The binder covered a surface of an Aeromonas ArsR family transcriptional regulator where a helix bearing isoleucine and valine side chains lies beside strands presenting methionine, tyrosine and isoleucine, with polar residues between and around them.

Target sequence: MSGKEFVLEDQRLIILKELKDQNGYETNDSILDVVLESWGHRISRDAVRTQICWLEEQNLVTTRTMGEYLIAKLTSRGFDVAKGDATVPGVKKPRPE

Starting minibinder, 63 residues: SYKLIIKTSEKIMETIDQIKALITETNPDKKDEAVFKVLTDLQKLKYRFKAIKRRAEAGLAAQ

Folding the sequences together gives this model.
Amino acid sequence: MSGKEFVLEDQRLIILKELKDQNGYETNDSILDVVLESWGHRISRDAVRTQICWLEEQNLVTTRTMGEYLIAKLTSRGFDVAKGDATVPGVKKPRPE
Amino acid sequence: SYKLIIKTSEKIMETIDQIKALITETNPDKKDEAVFKVLTDLQKLKYRFKAIKRRAEAGLAAQ
């Protein structure tokens, strides 16, 4: 696994975990950008949207728009992956404990 | 850092102005978008205050 792939896999897990912790299991790309920055991933808002769209392609989230914001919401499978109860190639496995 | 505090203070002032504008907005679609933006900006401020708090605690622990 390349270093670039590892970084993307980490970002995807961070997104899923944040969605799991949000009221209603959803938030927007602008919030996720700040969350990712707090975990050391300084990426563009467009890059955040790319990761959200990738997660939607895996059926881990659904999306909708509100003005300029892209809103991502966990699916049941996305919740299980965030919790560590399921695995998906391309998403980092949560650490034990 | 003072840069984080300054930026956070500027964003708070901007958000207050956005709330004032929101109160007078009569177009329901524009109002919904403005509410969403204000709520988004407030949530981002929460993360910034968490960072400010962590730095202050680290500074106190070093004394």

All structures and binding outcomes here were predicted by computer, and none was measured. At the start, the binder's second helix lay across this surface, with its F36 on the strands, T40 between strands and helix, and Q43, K44 and Y47 along the target helix. Each mutant was compared with the reference, the best design up to that point.

## Mutant 1: K37Y

Binder K37, in the second helix, only grazed target Y69. With tyrosine there, the design was predicted to bind worse, and lysine stayed. The mutant could not be placed reliably on the target, so its contacts offered no explanation.

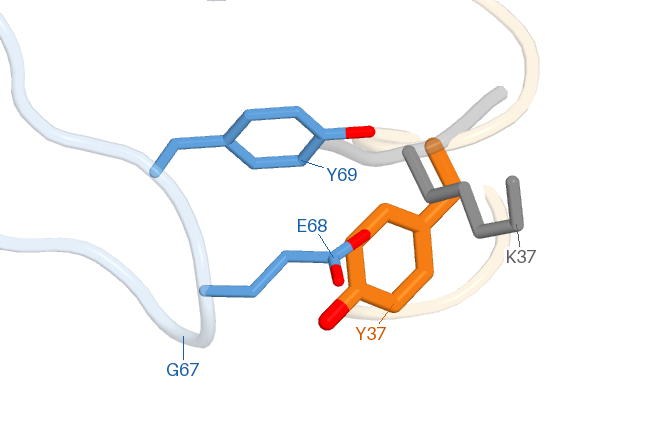
K37Y near target G67, E68 and Y69, with the old side chain gray, the new one orange and target residues blue. Dashes in these pictures mark polar contacts in a single prediction; the text goes by what most predictions agree on, which may be fewer bonds.

## Mutant 2: F36Y

This replacement added a hydroxyl to binder F36, whose ring rested on target M66, Y69 and I71. The modelled interaction got stronger, and the mutant became the reference. Tyrosine kept those contacts while also touching and hydrogen bonding to target N28, so it probably suited a hydrophobic patch with a polar edge.

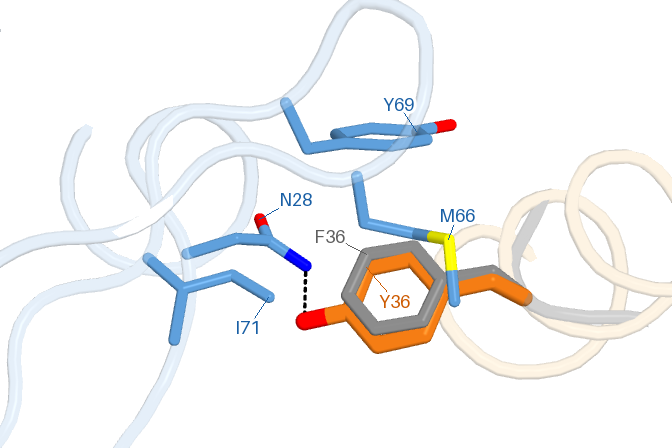
F36Y among target N28, M66, Y69 and I71.

## Mutant 3: T40L

Leucine replaced binder T40, which hydrogen bonded to target N28 and sat against I31 and Y69. Predicted binding was far worse. Leucine kept the packing but could not make the hydrogen bond, and binder Y36 lost target I71. New contacts elsewhere, including a salt bridge from binder K7 to target E37, evidently did not compensate.

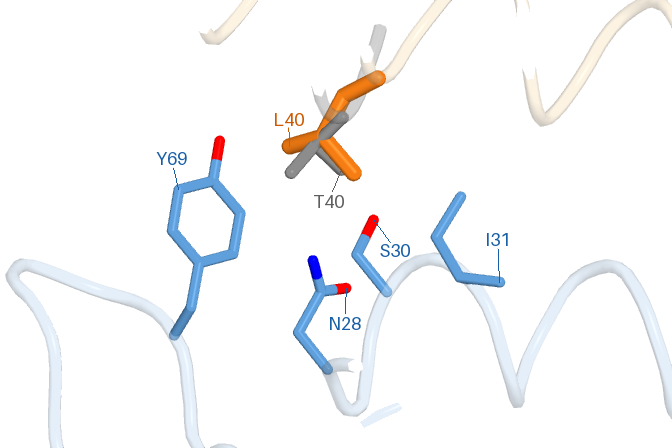
T40L with target N28, S30, I31 and Y69.

## Mutant 4: K30P

Binder K30, in the loop before the second helix, had no lasting contact with the target. The proline mutant was predicted to bind far better and was carried forward. Proline itself only brushed target M66, but binder R54 now reached target S38 and W39, and binder Y47 traded target V34 for I31. Proline restricts the backbone, so a stiffer loop may have seated the helix more favorably.

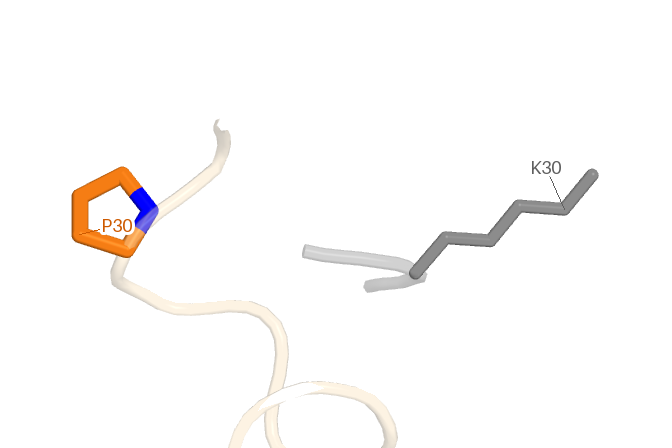
K30P, with the old binder laid onto the new pose and no target residue close enough to draw.

## Mutant 5: T40L

In the reference containing P30, binder T40 still bonded to target N28 and touched I31 and Y69. Replacing it with leucine again made the modelled interaction much weaker. As before, the hydrogen bond disappeared and binder Y36 came away from target I71, suggesting that this site needed a small, hydrogen-bonding side chain.

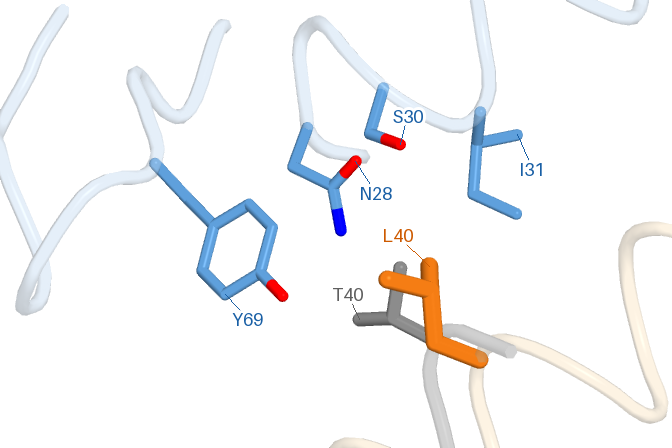
T40L in the P30 background, beside target N28, S30, I31 and Y69.

## Mutant 6: R48K

Binder R48 lay against target V34 and formed a salt bridge with E37. Lysine left predicted binding about the same, and arginine was retained. The new side chain lost the salt bridge and scarcely reached V34, which implied that these contacts contributed little.

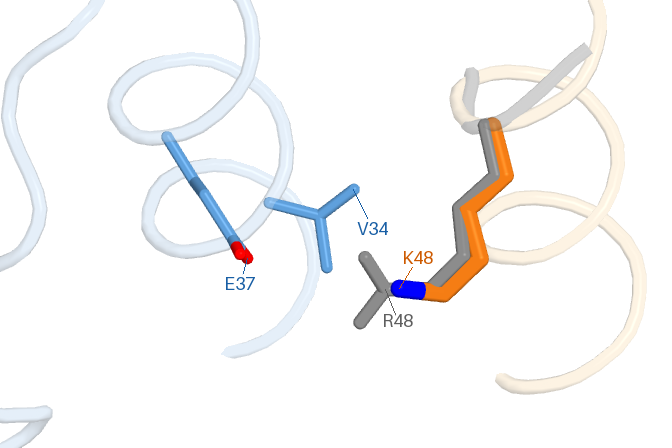
R48K next to target V34 and E37.

## Mutant 7: K44S

Serine replaced binder K44, which hydrogen bonded to target S30 and stretched over S30, I31 and V34. This mutant was predicted to bind worse. Serine made only glancing contacts and no hydrogen bond, probably because it lacked both lysine's reach and its hydrocarbon stem.

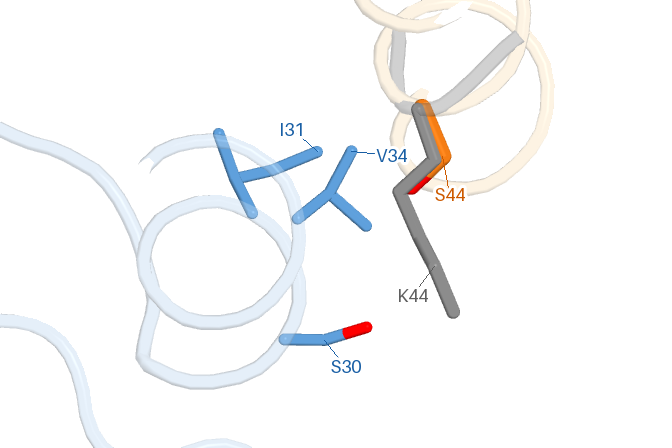
K44S facing target S30, I31 and V34.

## Mutant 8: P30Q

Binder P30, in light contact with target M66, became glutamine. The modelled interaction weakened. Glutamine brushed M66 much as proline had, but binder R54 no longer rested on target W39. That fitted the idea that proline acted through the shape of the loop.

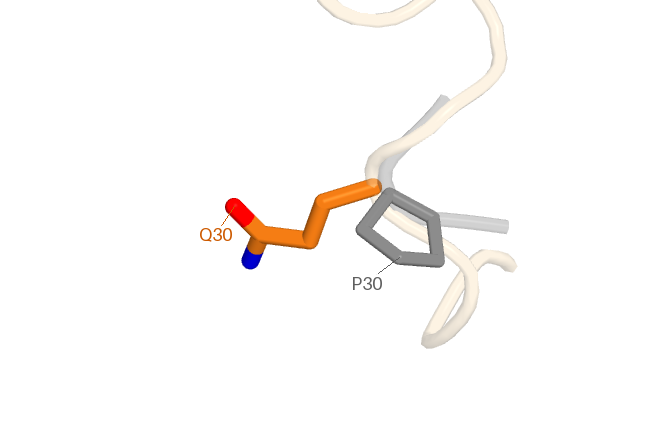
P30Q, with no target residue near enough to be shown.

## Mutant 9: Y36Q

Glutamine took the place of binder Y36, which bonded to target N28 and covered M66, Y69 and I71. The design was predicted to bind far worse. Only the M66 contact survived, and binder E33 also lost target G67. A flexible polar chain apparently could not stand in for a broad ring.

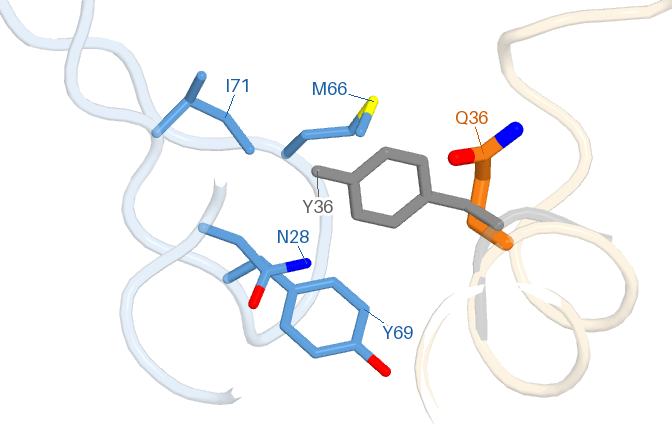
Y36Q with target N28, M66, Y69 and I71.

## Mutant 10: E33S

Binder E33, near the start of the second helix, leaned on G67 in a target loop. Shortening it to serine made predicted binding worse. Serine held no stable contact, and although binder Y36 gained packing against target N28, the lost reach to the loop seemed to matter more.

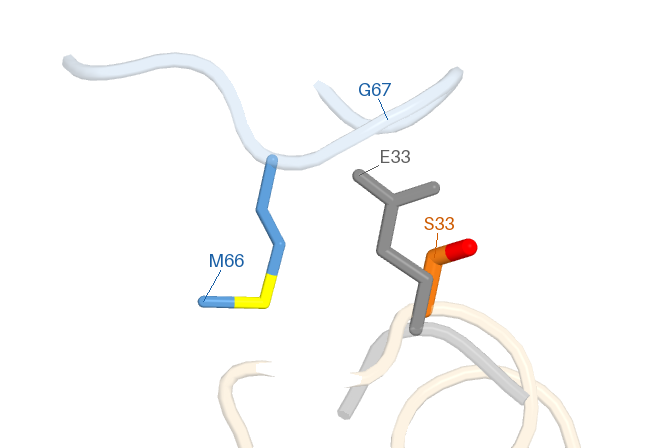
E33S near target M66 and G67.

## Mutant 11: R54S

Toward the helix's far end, binder R54 hydrogen bonded to target S38, including its backbone, and lay on W39. With serine, the modelled interaction was essentially unchanged. All those contacts vanished, so they were probably dispensable and unlikely to explain the earlier gain from K30P.

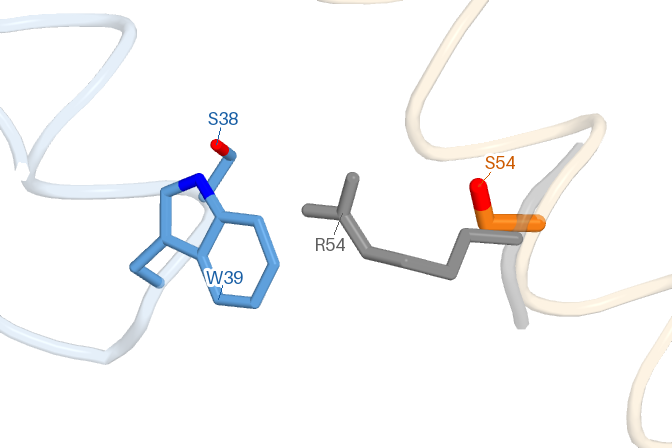
R54S beside target S38 and W39.

## Mutant 12: Q43W

Binder Q43, which touched target I31, was enlarged to tryptophan. Predicted binding hardly moved, and the reference stood. The ring reached target Q22, I31 and V35, while neighboring binder Y47 exchanged its hydrogen bonds to target E18 and Q22 for one to S38. Gains and losses may have cancelled.

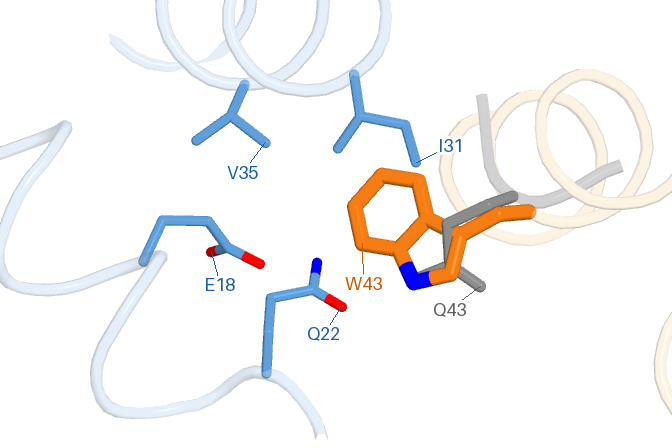
Q43W among target E18, Q22, I31 and V35.

## Mutant 13: D32M

Methionine replaced binder D32, a loop residue that just skimmed target M66. The modelled interaction got weaker. Methionine made the same faint contact and binder Y36 gained packing on target N28, so the contacts did not explain the loss. Aspartate often stabilizes the start of a helix and may have done so here.

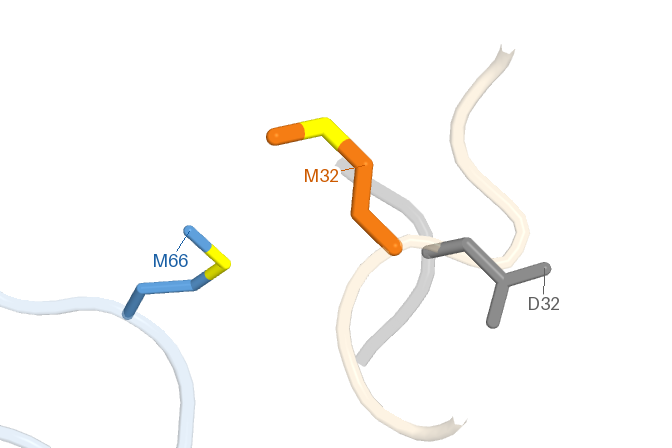
D32M near target M66.

## Mutant 14: A51T

Binder A51, on the second helix, was only just within reach of target S38. The threonine mutant was predicted to bind about as well and was not kept. Threonine settled against S38, but extra packing at this end apparently counted for little.

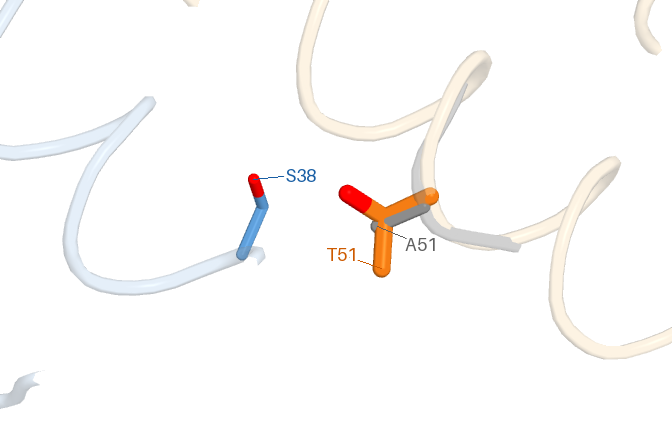
A51T opposite target S38.

## Mutant 15: K31R

Arginine preserved the charge of binder K31, a loop residue that grazed target M66. The modelled interaction held steady. Arginine's contact was equally marginal, suggesting that its larger head found nothing useful to engage.

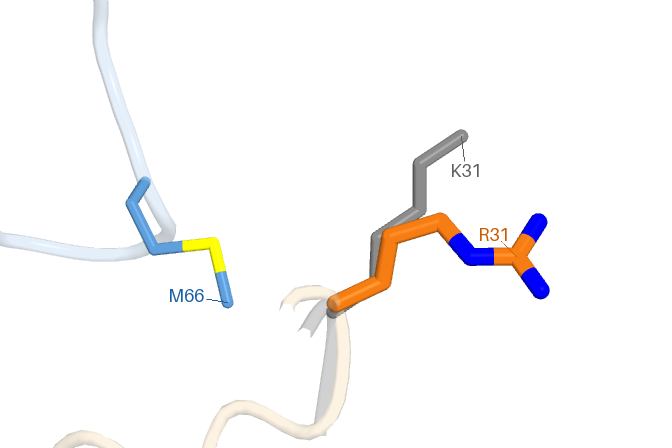
K31R alongside target M66.

## Mutant 16: K31N

The same binder lysine, still skimming target M66, became a shorter, neutral asparagine. Predicted binding was again much the same, and lysine remained. Asparagine also just brushed M66, so neither length nor charge seemed important here.

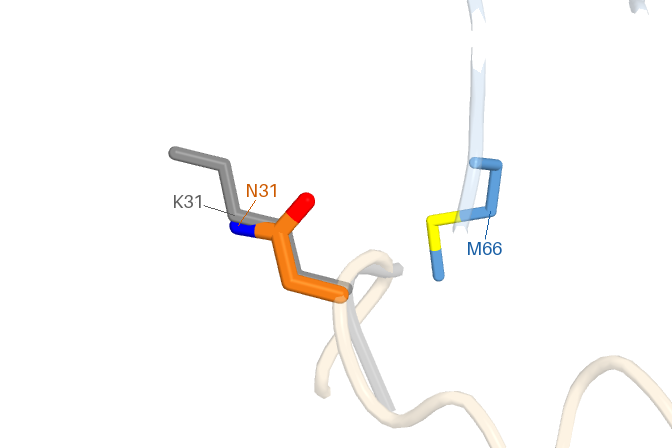
K31N with target M66.

## Mutant 17: Y47D

Binder Y47 hydrogen bonded to target E18 and Q22 and lay against E18, I31 and V35. Replacing it with aspartate made no appreciable difference to the modelled interaction. Aspartate kept only the V35 packing and put a negative charge near the like-charged E18. That this was tolerated suggested tyrosine contributed less than its contacts implied.

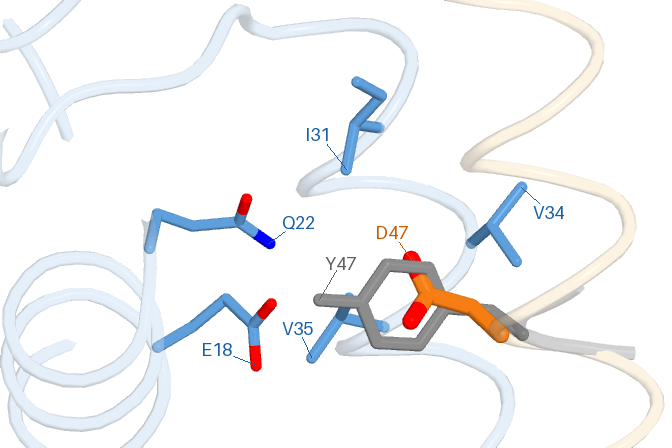
Y47D amid target E18, Q22, I31, V34 and V35.

## Mutant 18: Y36L

Leucine replaced binder Y36, which spanned target M66, Y69 and I71 and bonded to N28. The mutant was predicted to bind far worse. Leucine held M66 and Y69 but missed I71 and N28, so hydrophobicity alone appeared insufficient without the ring's reach and hydroxyl.

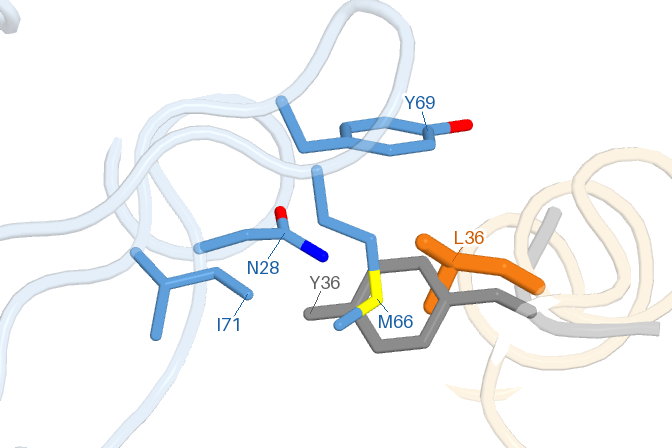
Y36L against target N28, M66, Y69 and I71.

## Mutant 19: Y47V

Valine replaced binder Y47, with its hydrogen bonds to target E18 and Q22 and packing on E18, I31 and V35. The modelled interaction became much stronger, and this replacement was kept. Valine gave up the polar contacts and nestled against target V34 and V35. A compact nonpolar group probably matched those valines better than either bulky tyrosine or charged aspartate.

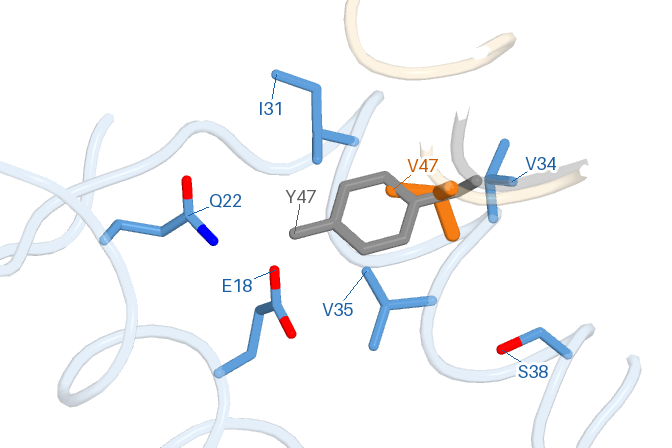
Y47V with target E18, Q22, I31, V34, V35 and S38.

## What the predictions favored

The best design combined F36Y, K30P and Y47V. It was predicted to bind far better than the start, with a confidently modelled interface.

Final sequence: SYKLIIKTSEKIMETIDQIKALITETNPDPKDEAVYKVLTDLQKLKVRFKAIKRRAEAGLAAQ

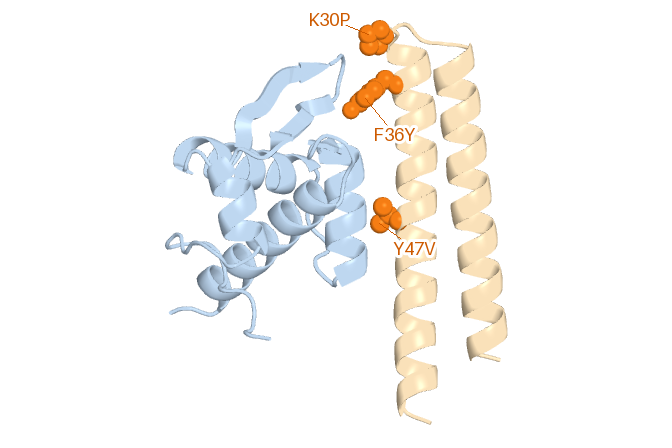
The final complex, with the target pale blue, the binder pale orange and side chains that differ from the start as orange spheres.

The predictions favored a binder helix joining two hydrophobic patches. Over the target's strands, binder position 36 did best as tyrosine, covering target M66, Y69 and I71, and position 40 as threonine, with both hydrogen bonding to target N28. Over the target's helix, the preference was for a long lysine at binder position 44, reaching target S30, and a compact valine at binder position 47, against target V34 and V35.

Around the binder's loop, the models favored proline at 30 and keeping D32 and E33, despite their sparse contacts. Binder positions 31, 43, 48, 51 and 54 tolerated the replacements tried, without benefit. The predictions argued most strongly against losing the aromatic ring at binder position 36 or putting leucine at 40, and also against serine at 44 or tyrosine at 37.